# Mutations at the interface of a nanobody with a bacterial DUF3024 protein

The target is a bacterial DUF3024 domain-containing protein, and the sequence used may represent a single domain of it. Its site is a stretch of β-sheet with adjoining loops, where hydrophobic side chains lie among charged ones.

Target sequence: MPAEIAPMTDTERWVVRQAVNERYGREVEIQDVETEIRLHIDDRELTLCPGFYWTDERGCHFVLSKTGDTRYRCMFFWRIRDRFATGREEYDDIGDCVTTLLKMQADEEARRLTGEDASGNA

Starting nanobody (VHH) sequence: QVKLQESGGGLVQPGESLTLSCAVSVRVSSVLRLGWYRQAPGKQREMVASILVFGVLPYLDSVKGRFTVSRDNTKNTVKLQMNSLKPEDTAIYYCNAKNERGGEAYHYWGQGTQVTVSS

Predicted starting complex, target first:
């Protein structure tokens, strides 16, 4: 069956909001979005999946998508063409998903600030 | 600099359909957000439908199920399919783009196209 992917629950929203607000020490606006996901590699069309979207003050975009019952994917990017995954294709716990997303972004941001990628981000 | 040109507006009867199109001067896949706003006489401009590079934002409640936003990367356009039109949908419809450079957001607007649904 095509996924009857239920909307994000209040619990899922709360978990993501808490993790994001803790990371930045302030309330961050998190937008609901229908994300375009290729659920299966052989799909001809993308599937609209419930998601959360937010940005930080340094121009990073974060996307977390619900791809099934307790299944999540995520990415972050500064430039539309250079999207970063977190090393796992899918998570079975939204807390693990958002925590890993935030940590991987922080690590990548730190690498950029060492000067190795500073010119490449322009 | 993103330049936007709307087309497809006109006068229709209630229940009819229209397709609005917006020609975009840059690749649509390079723009963070493209979408449609409308403004009726005496009212504030409101977002109707927007498409992000990775997904679709929620539609205005009054148009859900009747309007669909889409993009065509080949023709470099954004479209708004408007079905089951009602007199309340009468407005000037504007194409809008939001992009970011250096952490700053930039908004671009077209000149608008009139949609009139007779009462």

Residues are numbered sequentially along each chain, not by an antibody scheme. All structures and outcomes are computed rather than measured, so real binding may differ.

In the starting design, binder Phe54 and Val56 in CDR2 form backbone hydrogen bonds with target Glu36 and Glu34, respectively. The Phe54 ring rests against target Tyr53, Val63, Met75 and Phe77, while binder Val53 meets target Ile80 and binder Leu57 meets target Val33. Target His61 contacts binder Leu32 in CDR1 and hydrogen bonds to binder Glu100 in CDR3. Framework Arg71 forms a salt bridge with target Glu36. Each mutant is compared with its template, the best design up to that point.

## G103L

Predicted binding after G103L is better than that of the starting design. Binder Gly103 in CDR3 has no lasting contact with the target, whereas leucine lies against target Arg58, plausibly using the aliphatic part of that side chain as a nonpolar surface. This mutant becomes the template.

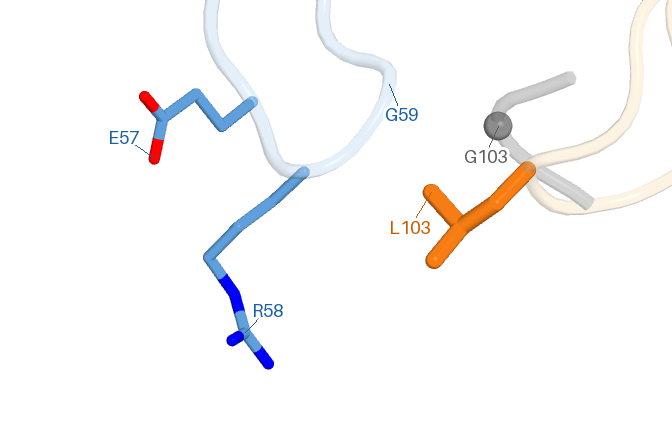
G103L is shown beside target Glu57, Arg58 and Gly59, with the old side chain gray, the new one orange and target residues blue. Only one of the repeated predictions is pictured each time, with dashes for its possible hydrogen bonds; the text counts only contacts that most of the models share.

## S29T + G55L + L57A

Engineered into the template, S29T + G55L + L57A is predicted to loosen binding greatly. The original contacts are light: binder Ser29 grazes target Ile80, binder Gly55 target Glu34 to Glu36, and binder Leu57 target Gln31 to Val33. The mutant cannot be placed reliably. Leucine in place of glycine may crowd the paired backbones, but the individual effects are not separated here.

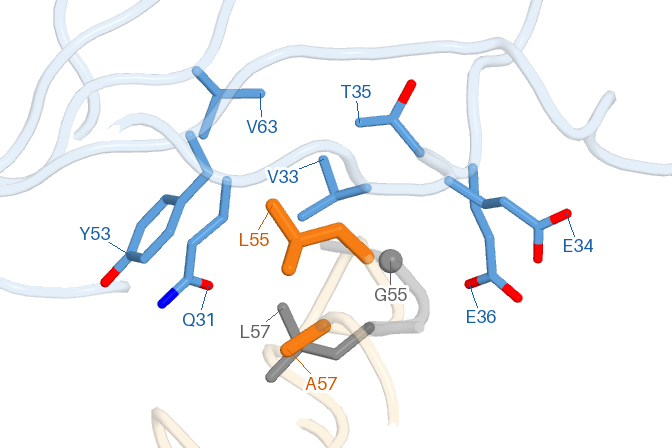
G55L and L57A are shown near target Gln31, Val33, Glu34, Thr35 and Glu36.

## R27W + L52I + L103Y

The R27W + L52I + L103Y mutant is expected to bind far less avidly than the template. Binder Arg27 has no stable partner, while binder Leu52 and Leu103 rest on target Tyr53 and Arg58, respectively. Reshaping either leucine could spoil its fit, but without a dependable bound structure the cause stays open.

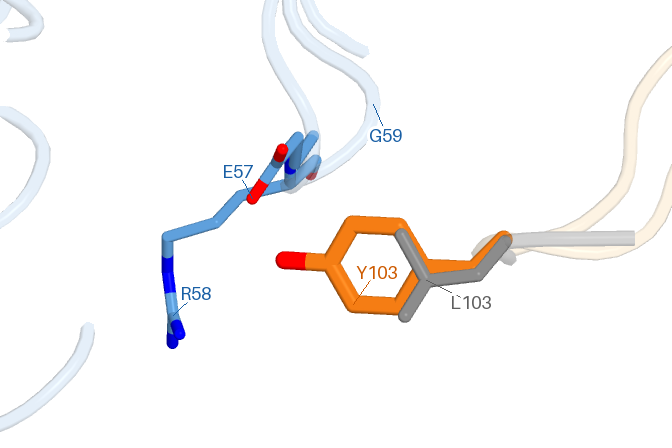
L103Y, overlaid on the template pose, is shown beside target Glu57, Arg58 and Gly59.

## L32A + F54L + L103F

L32A + F54L + L103F leaves the modelled hold on the target much looser. In the template, binder Leu32 contacts target His61 and Phe77, binder Phe54 sits among the sheet's hydrophobic residues, and binder Leu103 meets target Arg58. No clear binding mode emerges for the mutant. The smaller side chains at 32 and 54 may cover too little nonpolar surface, although L103F could also contribute.

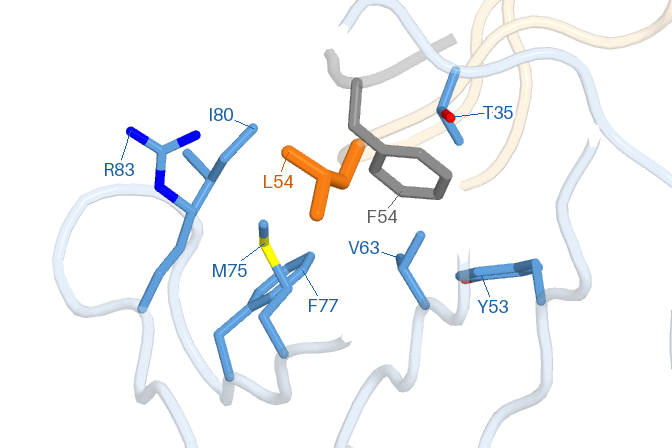
F54L is shown among target Tyr53, Val63, Met75 and Phe77.

## G55N

Upon G55N, the complex is predicted to form far less readily. Binder Gly55 skims target Glu34, Thr35 and Glu36, and the asparagine mutant has no well-defined position on the target. This suggests that the loop needs glycine's small size or backbone freedom to approach the strand.

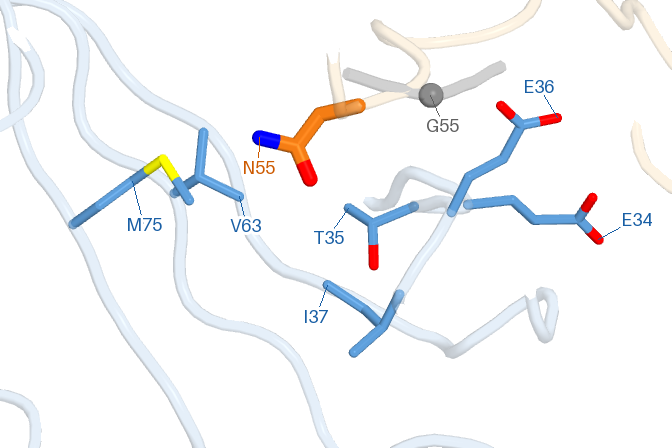
G55N is shown alongside target Glu34, Thr35, Glu36 and Ile37.

## F54Y

Computed binding after F54Y is far worse than that of the template. Binder Phe54 is surrounded by target Val33, Tyr53, Val63, Met75 and Phe77, and its backbone bonds to target Glu36. The tyrosine mutant yields no trustworthy complex. With the loop seated this way, the added hydroxyl probably lacks room or a polar partner.

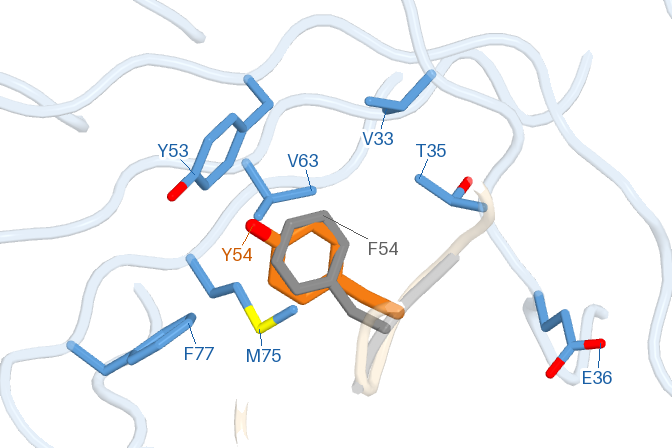
F54Y is shown among target Val33, Tyr53, Val63, Met75 and Phe77.

## L52E

Introduced into the template, L52E sharply loosens predicted binding. Binder Leu52 leans on the ring of target Tyr53, and the mutant's placement is uncertain. A carboxylate is costly to remove from water and is probably a poor substitute in this nonpolar contact.

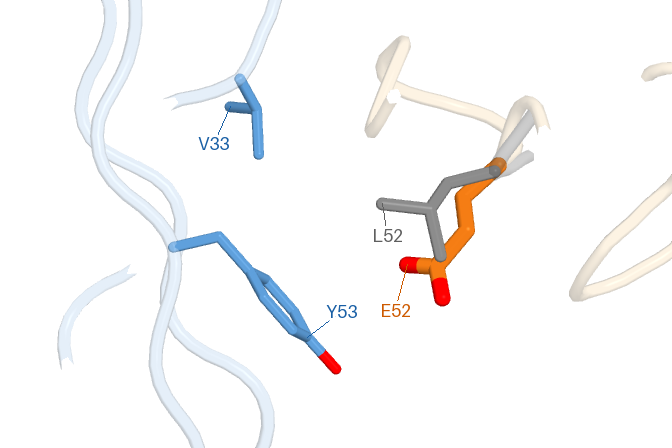
L52E is shown near target Val33 and Tyr53.

## V31I

The V31I mutant is expected to bind about as well as the template. Valine and isoleucine at this CDR1 position both only brush target Ile80, so the extra carbon appears to add little. The mutation is not carried forward.

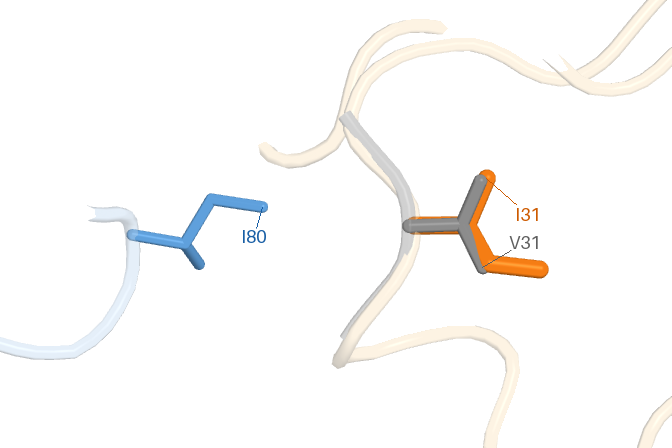
V31I is shown next to target Ile80.

## F54Y + P58F + E104K

F54Y + P58F + E104K leaves the predicted hold on the target much tighter. Binder Tyr54 keeps the contacts with target Met75 and Phe77 but leaves target Val33, Tyr53 and Val63, instead reaching target Arg83 and hydrogen bonding to the backbone of target Ile80. Where binder Pro58 meets target Asp32, the new Phe58 covers target Gln31, Val33 and Tyr53. Neither residue at binder position 104 makes a persistent contact.

The backbone pairing shifts by one residue: target Glu36 now bonds to binder Gly55 rather than residue 54, and target Glu34 to binder Leu57 rather than Val56. Binder Leu32 moves from target His61 to Ile80, binder Val53 gains target Phe77, and the salt bridge from binder Arg71 is lost.

Since F54Y alone is strongly unfavorable, the tyrosine appears to depend on its context. Phe58 may support a shifted loop in which the hydroxyl finds a partner, but it is not tested alone. All three mutations join G103L in the new template.

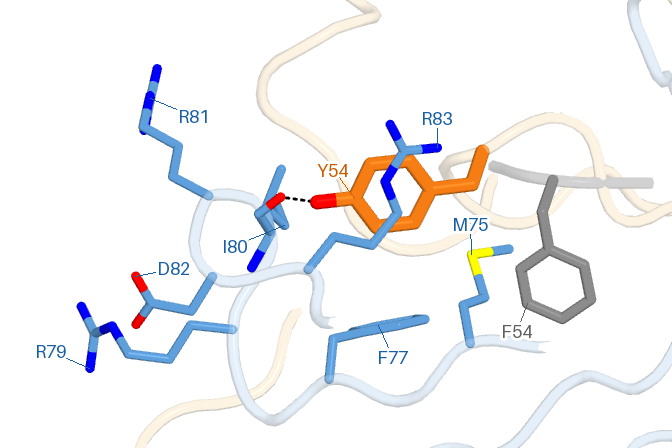
F54Y is shown with target Met75, Phe77, Ile80 and Arg83.

## Y54F + F58K + E100T

Upon Y54F + F58K + E100T, the complex is expected to form less readily than with the new template. Binder Phe54 retains target Met75, Phe77 and Arg83 but lacks the hydrogen bond to target Ile80. Binder Lys58 keeps only target Gln31, and binder Thr100 loses the bond to target His61. Elsewhere, binder Leu32 regains target His61 and binder Val56 loses target Thr35. Any of these losses could contribute.

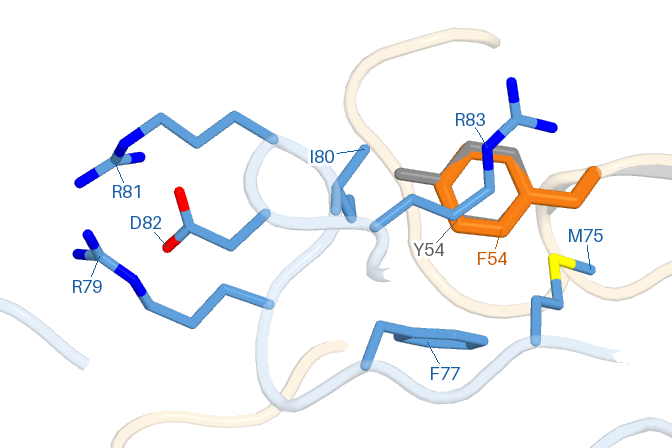
Y54F is shown with target Met75, Phe77, Ile80 and Arg83.

## Y54D

Modelled binding after Y54D is far worse than that of the template. Binder Asp54 still touches target Met75 and forms a salt bridge with target Arg83, but gives up target Phe77 and the bond to target Ile80. Binder Leu32 picks up contact with target Phe77. The new charge pair apparently cannot replace the ring and its hydroxyl.

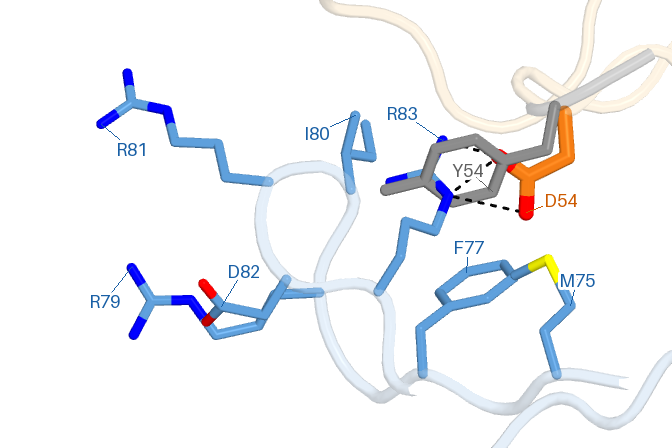
Y54D is shown with target Met75, Phe77, Ile80 and Arg83.

## S30A

Built into the template, S30A roughly preserves predicted binding. Serine and alanine at this CDR1 position both make only glancing contact with target Ile80, suggesting that the hydroxyl matters little. The template keeps serine.

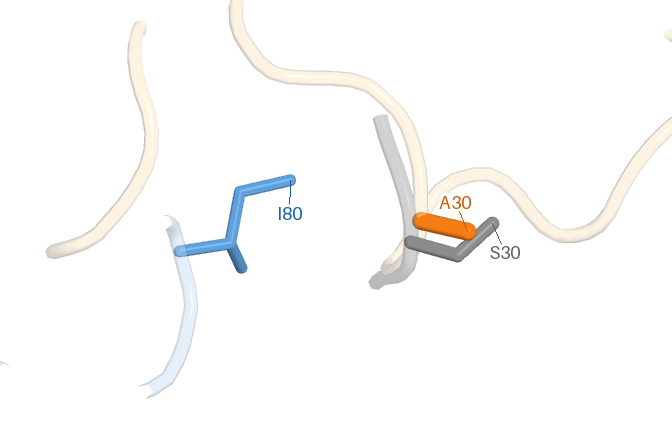
S30A is shown next to target Ile80.

## S29F + E100L + L103W

The S29F + E100L + L103W mutant is predicted to bind far less avidly than the template. Binder Phe29 loses the serine's faint contact with target Ile80. Binder Leu100 cannot hydrogen bond through its side chain to target His61 and merely grazes target Trp78, while binder Trp103 does not retain target Arg58. The loss of both CDR3 anchors is a plausible cause, though no mutation is isolated.

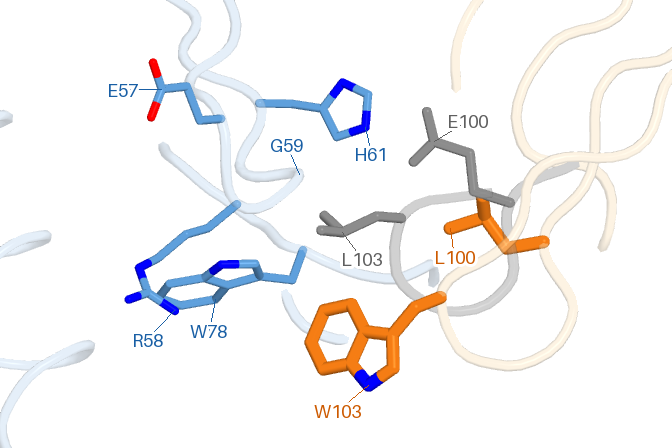
L103W and E100L are shown near target Arg58, His61 and Trp78.

## V56R

V56R leaves the computed hold on the target far looser. Binder Val56 nestles among target Val33, Thr35 and Val63, and the mutant has no reliable bound arrangement. A long, charged side chain probably cannot fit this compact, largely nonpolar spot.

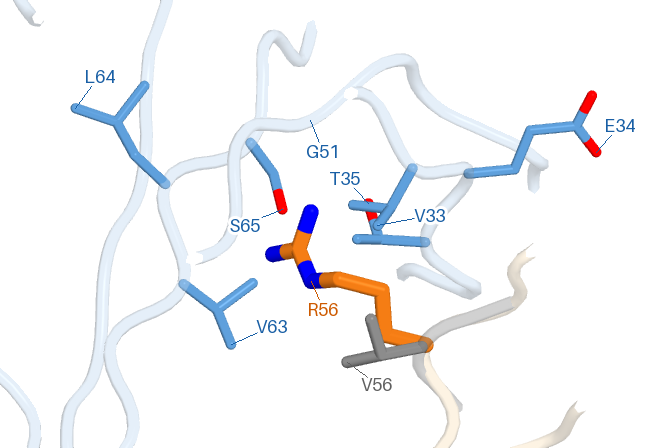
V56R, overlaid on the template pose, is shown among target Val33, Thr35 and Val63.

## S30V + L52V + E100Y

Upon S30V + L52V + E100Y, the complex is predicted to form much less readily. Binder Val30 brushes target Ile80 just as serine does. Binder Leu52 lies against target Tyr53 and Phe77, whereas valine scarcely reaches the latter. Binder Tyr100 trades the hydrogen bond to target His61 for a marginal contact. Binder Leu32 and Val56 also lose target Ile80 and Thr35, respectively, suggesting a general slackening of the interface.

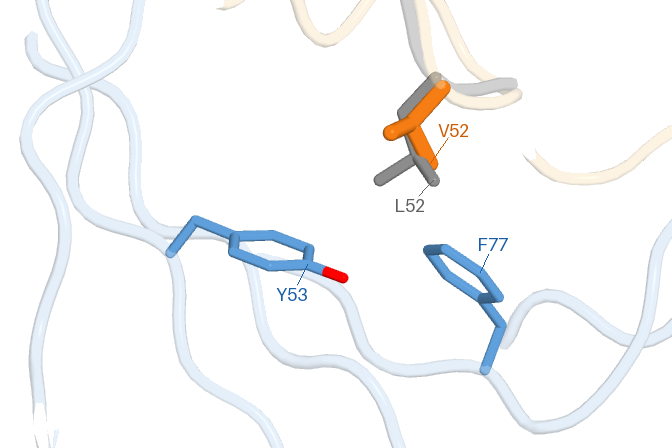
L52V is shown beside target Tyr53 and Phe77.

## L57D

Expected binding after L57D is far worse than that of the template. Binder Leu57 bonds to the backbone of target Glu34 and lies against target Glu34 and Glu36. The mutant cannot be positioned with confidence. Aspartate would put a negative charge beside these glutamates, so repulsion is a likely explanation.

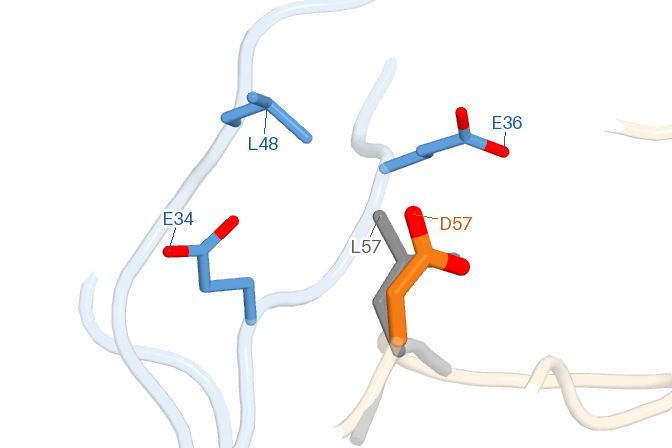
L57D, overlaid on the template pose, is shown near target Glu34, Glu36 and Leu48.

## Y54T + V56D + L57Y

Engineered into the template, Y54T + V56D + L57Y greatly loosens modelled binding. The mutations remove the binder ring that meets target Met75, Phe77 and Arg83, put a charge where valine meets target Val33, Thr35 and Val63, and enlarge the residue beside target Glu34 and Glu36. No credible complex results, and each change could be disruptive.

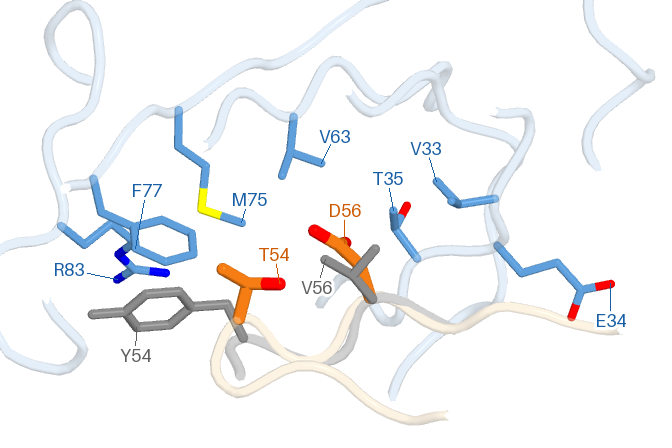
Y54T and V56D, overlaid on the template pose, are shown with target Val33, Thr35, Val63, Met75, Phe77 and Arg83.

## L52V

The L52V mutant is expected to bind less avidly than the template. The shorter side chain loses target Tyr53 and keeps only a light touch on target Phe77. Binder Val56 loses target Thr35, while binder Leu32 gains target His61. Leucine's reach seems necessary to span both rings. The penalty is smaller than for S30V + L52V + E100Y, implying that at least one of the other mutations adds to it there.

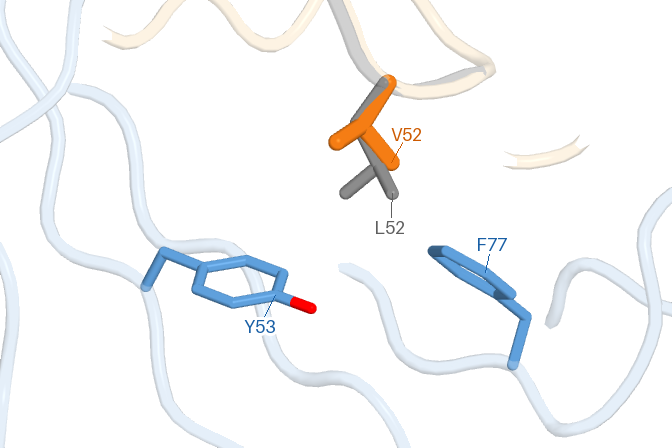
L52V is shown with the rings of target Tyr53 and Phe77.

## The final design and what the predictions favor

The best design is F54Y + P58F + G103L + E104K. It is predicted to bind far better than the starting nanobody, and its interface is modelled with confidence.

Final sequence: QVKLQESGGGLVQPGESLTLSCAVSVRVSSVLRLGWYRQAPGKQREMVASILVYGVLFYLDSVKGRFTVSRDNTKNTVKLQMNSLKPEDTAIYYCNAKNERGLKAYHYWGQGTQVTVSS

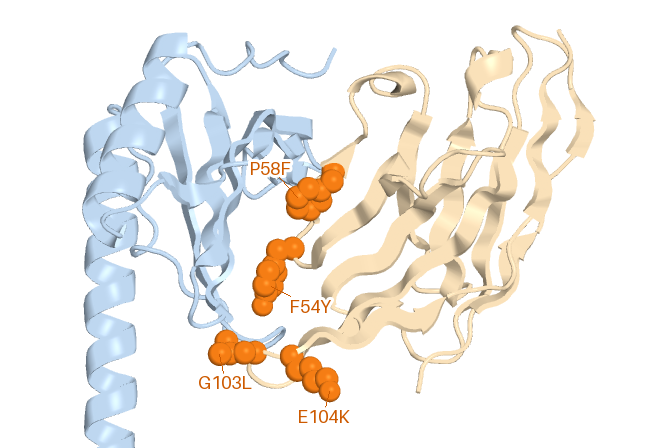
The whole final complex is shown with the target pale blue, the binder pale orange and the side chains that differ from the start as orange spheres.

The predictions favor a CDR2 that pairs with the target strand, through the backbones of binder Gly55 and Leu57, and covers the neighboring hydrophobic surface. That surface suits leucine at binder position 52, compact nonpolar residues at 53 and 56, and apparently an aromatic ring at 58. Binder Tyr54 links target Met75 and Phe77 to the backbone of target Ile80, but is favored only in the shifted arrangement seen with P58F + E104K. In CDR3, the predictions favor Leu103 against target Arg58 and, less certainly, Glu100 as a hydrogen bond partner for target His61.

Conservative changes at binder positions 30 and 31 make little predicted difference. The models disfavor charged side chains at binder positions 52, 54 and 56, an acidic residue at 57, and a shorter side chain at 52. They also disfavor replacing binder Gly55, although this is tested only before the loop shifts.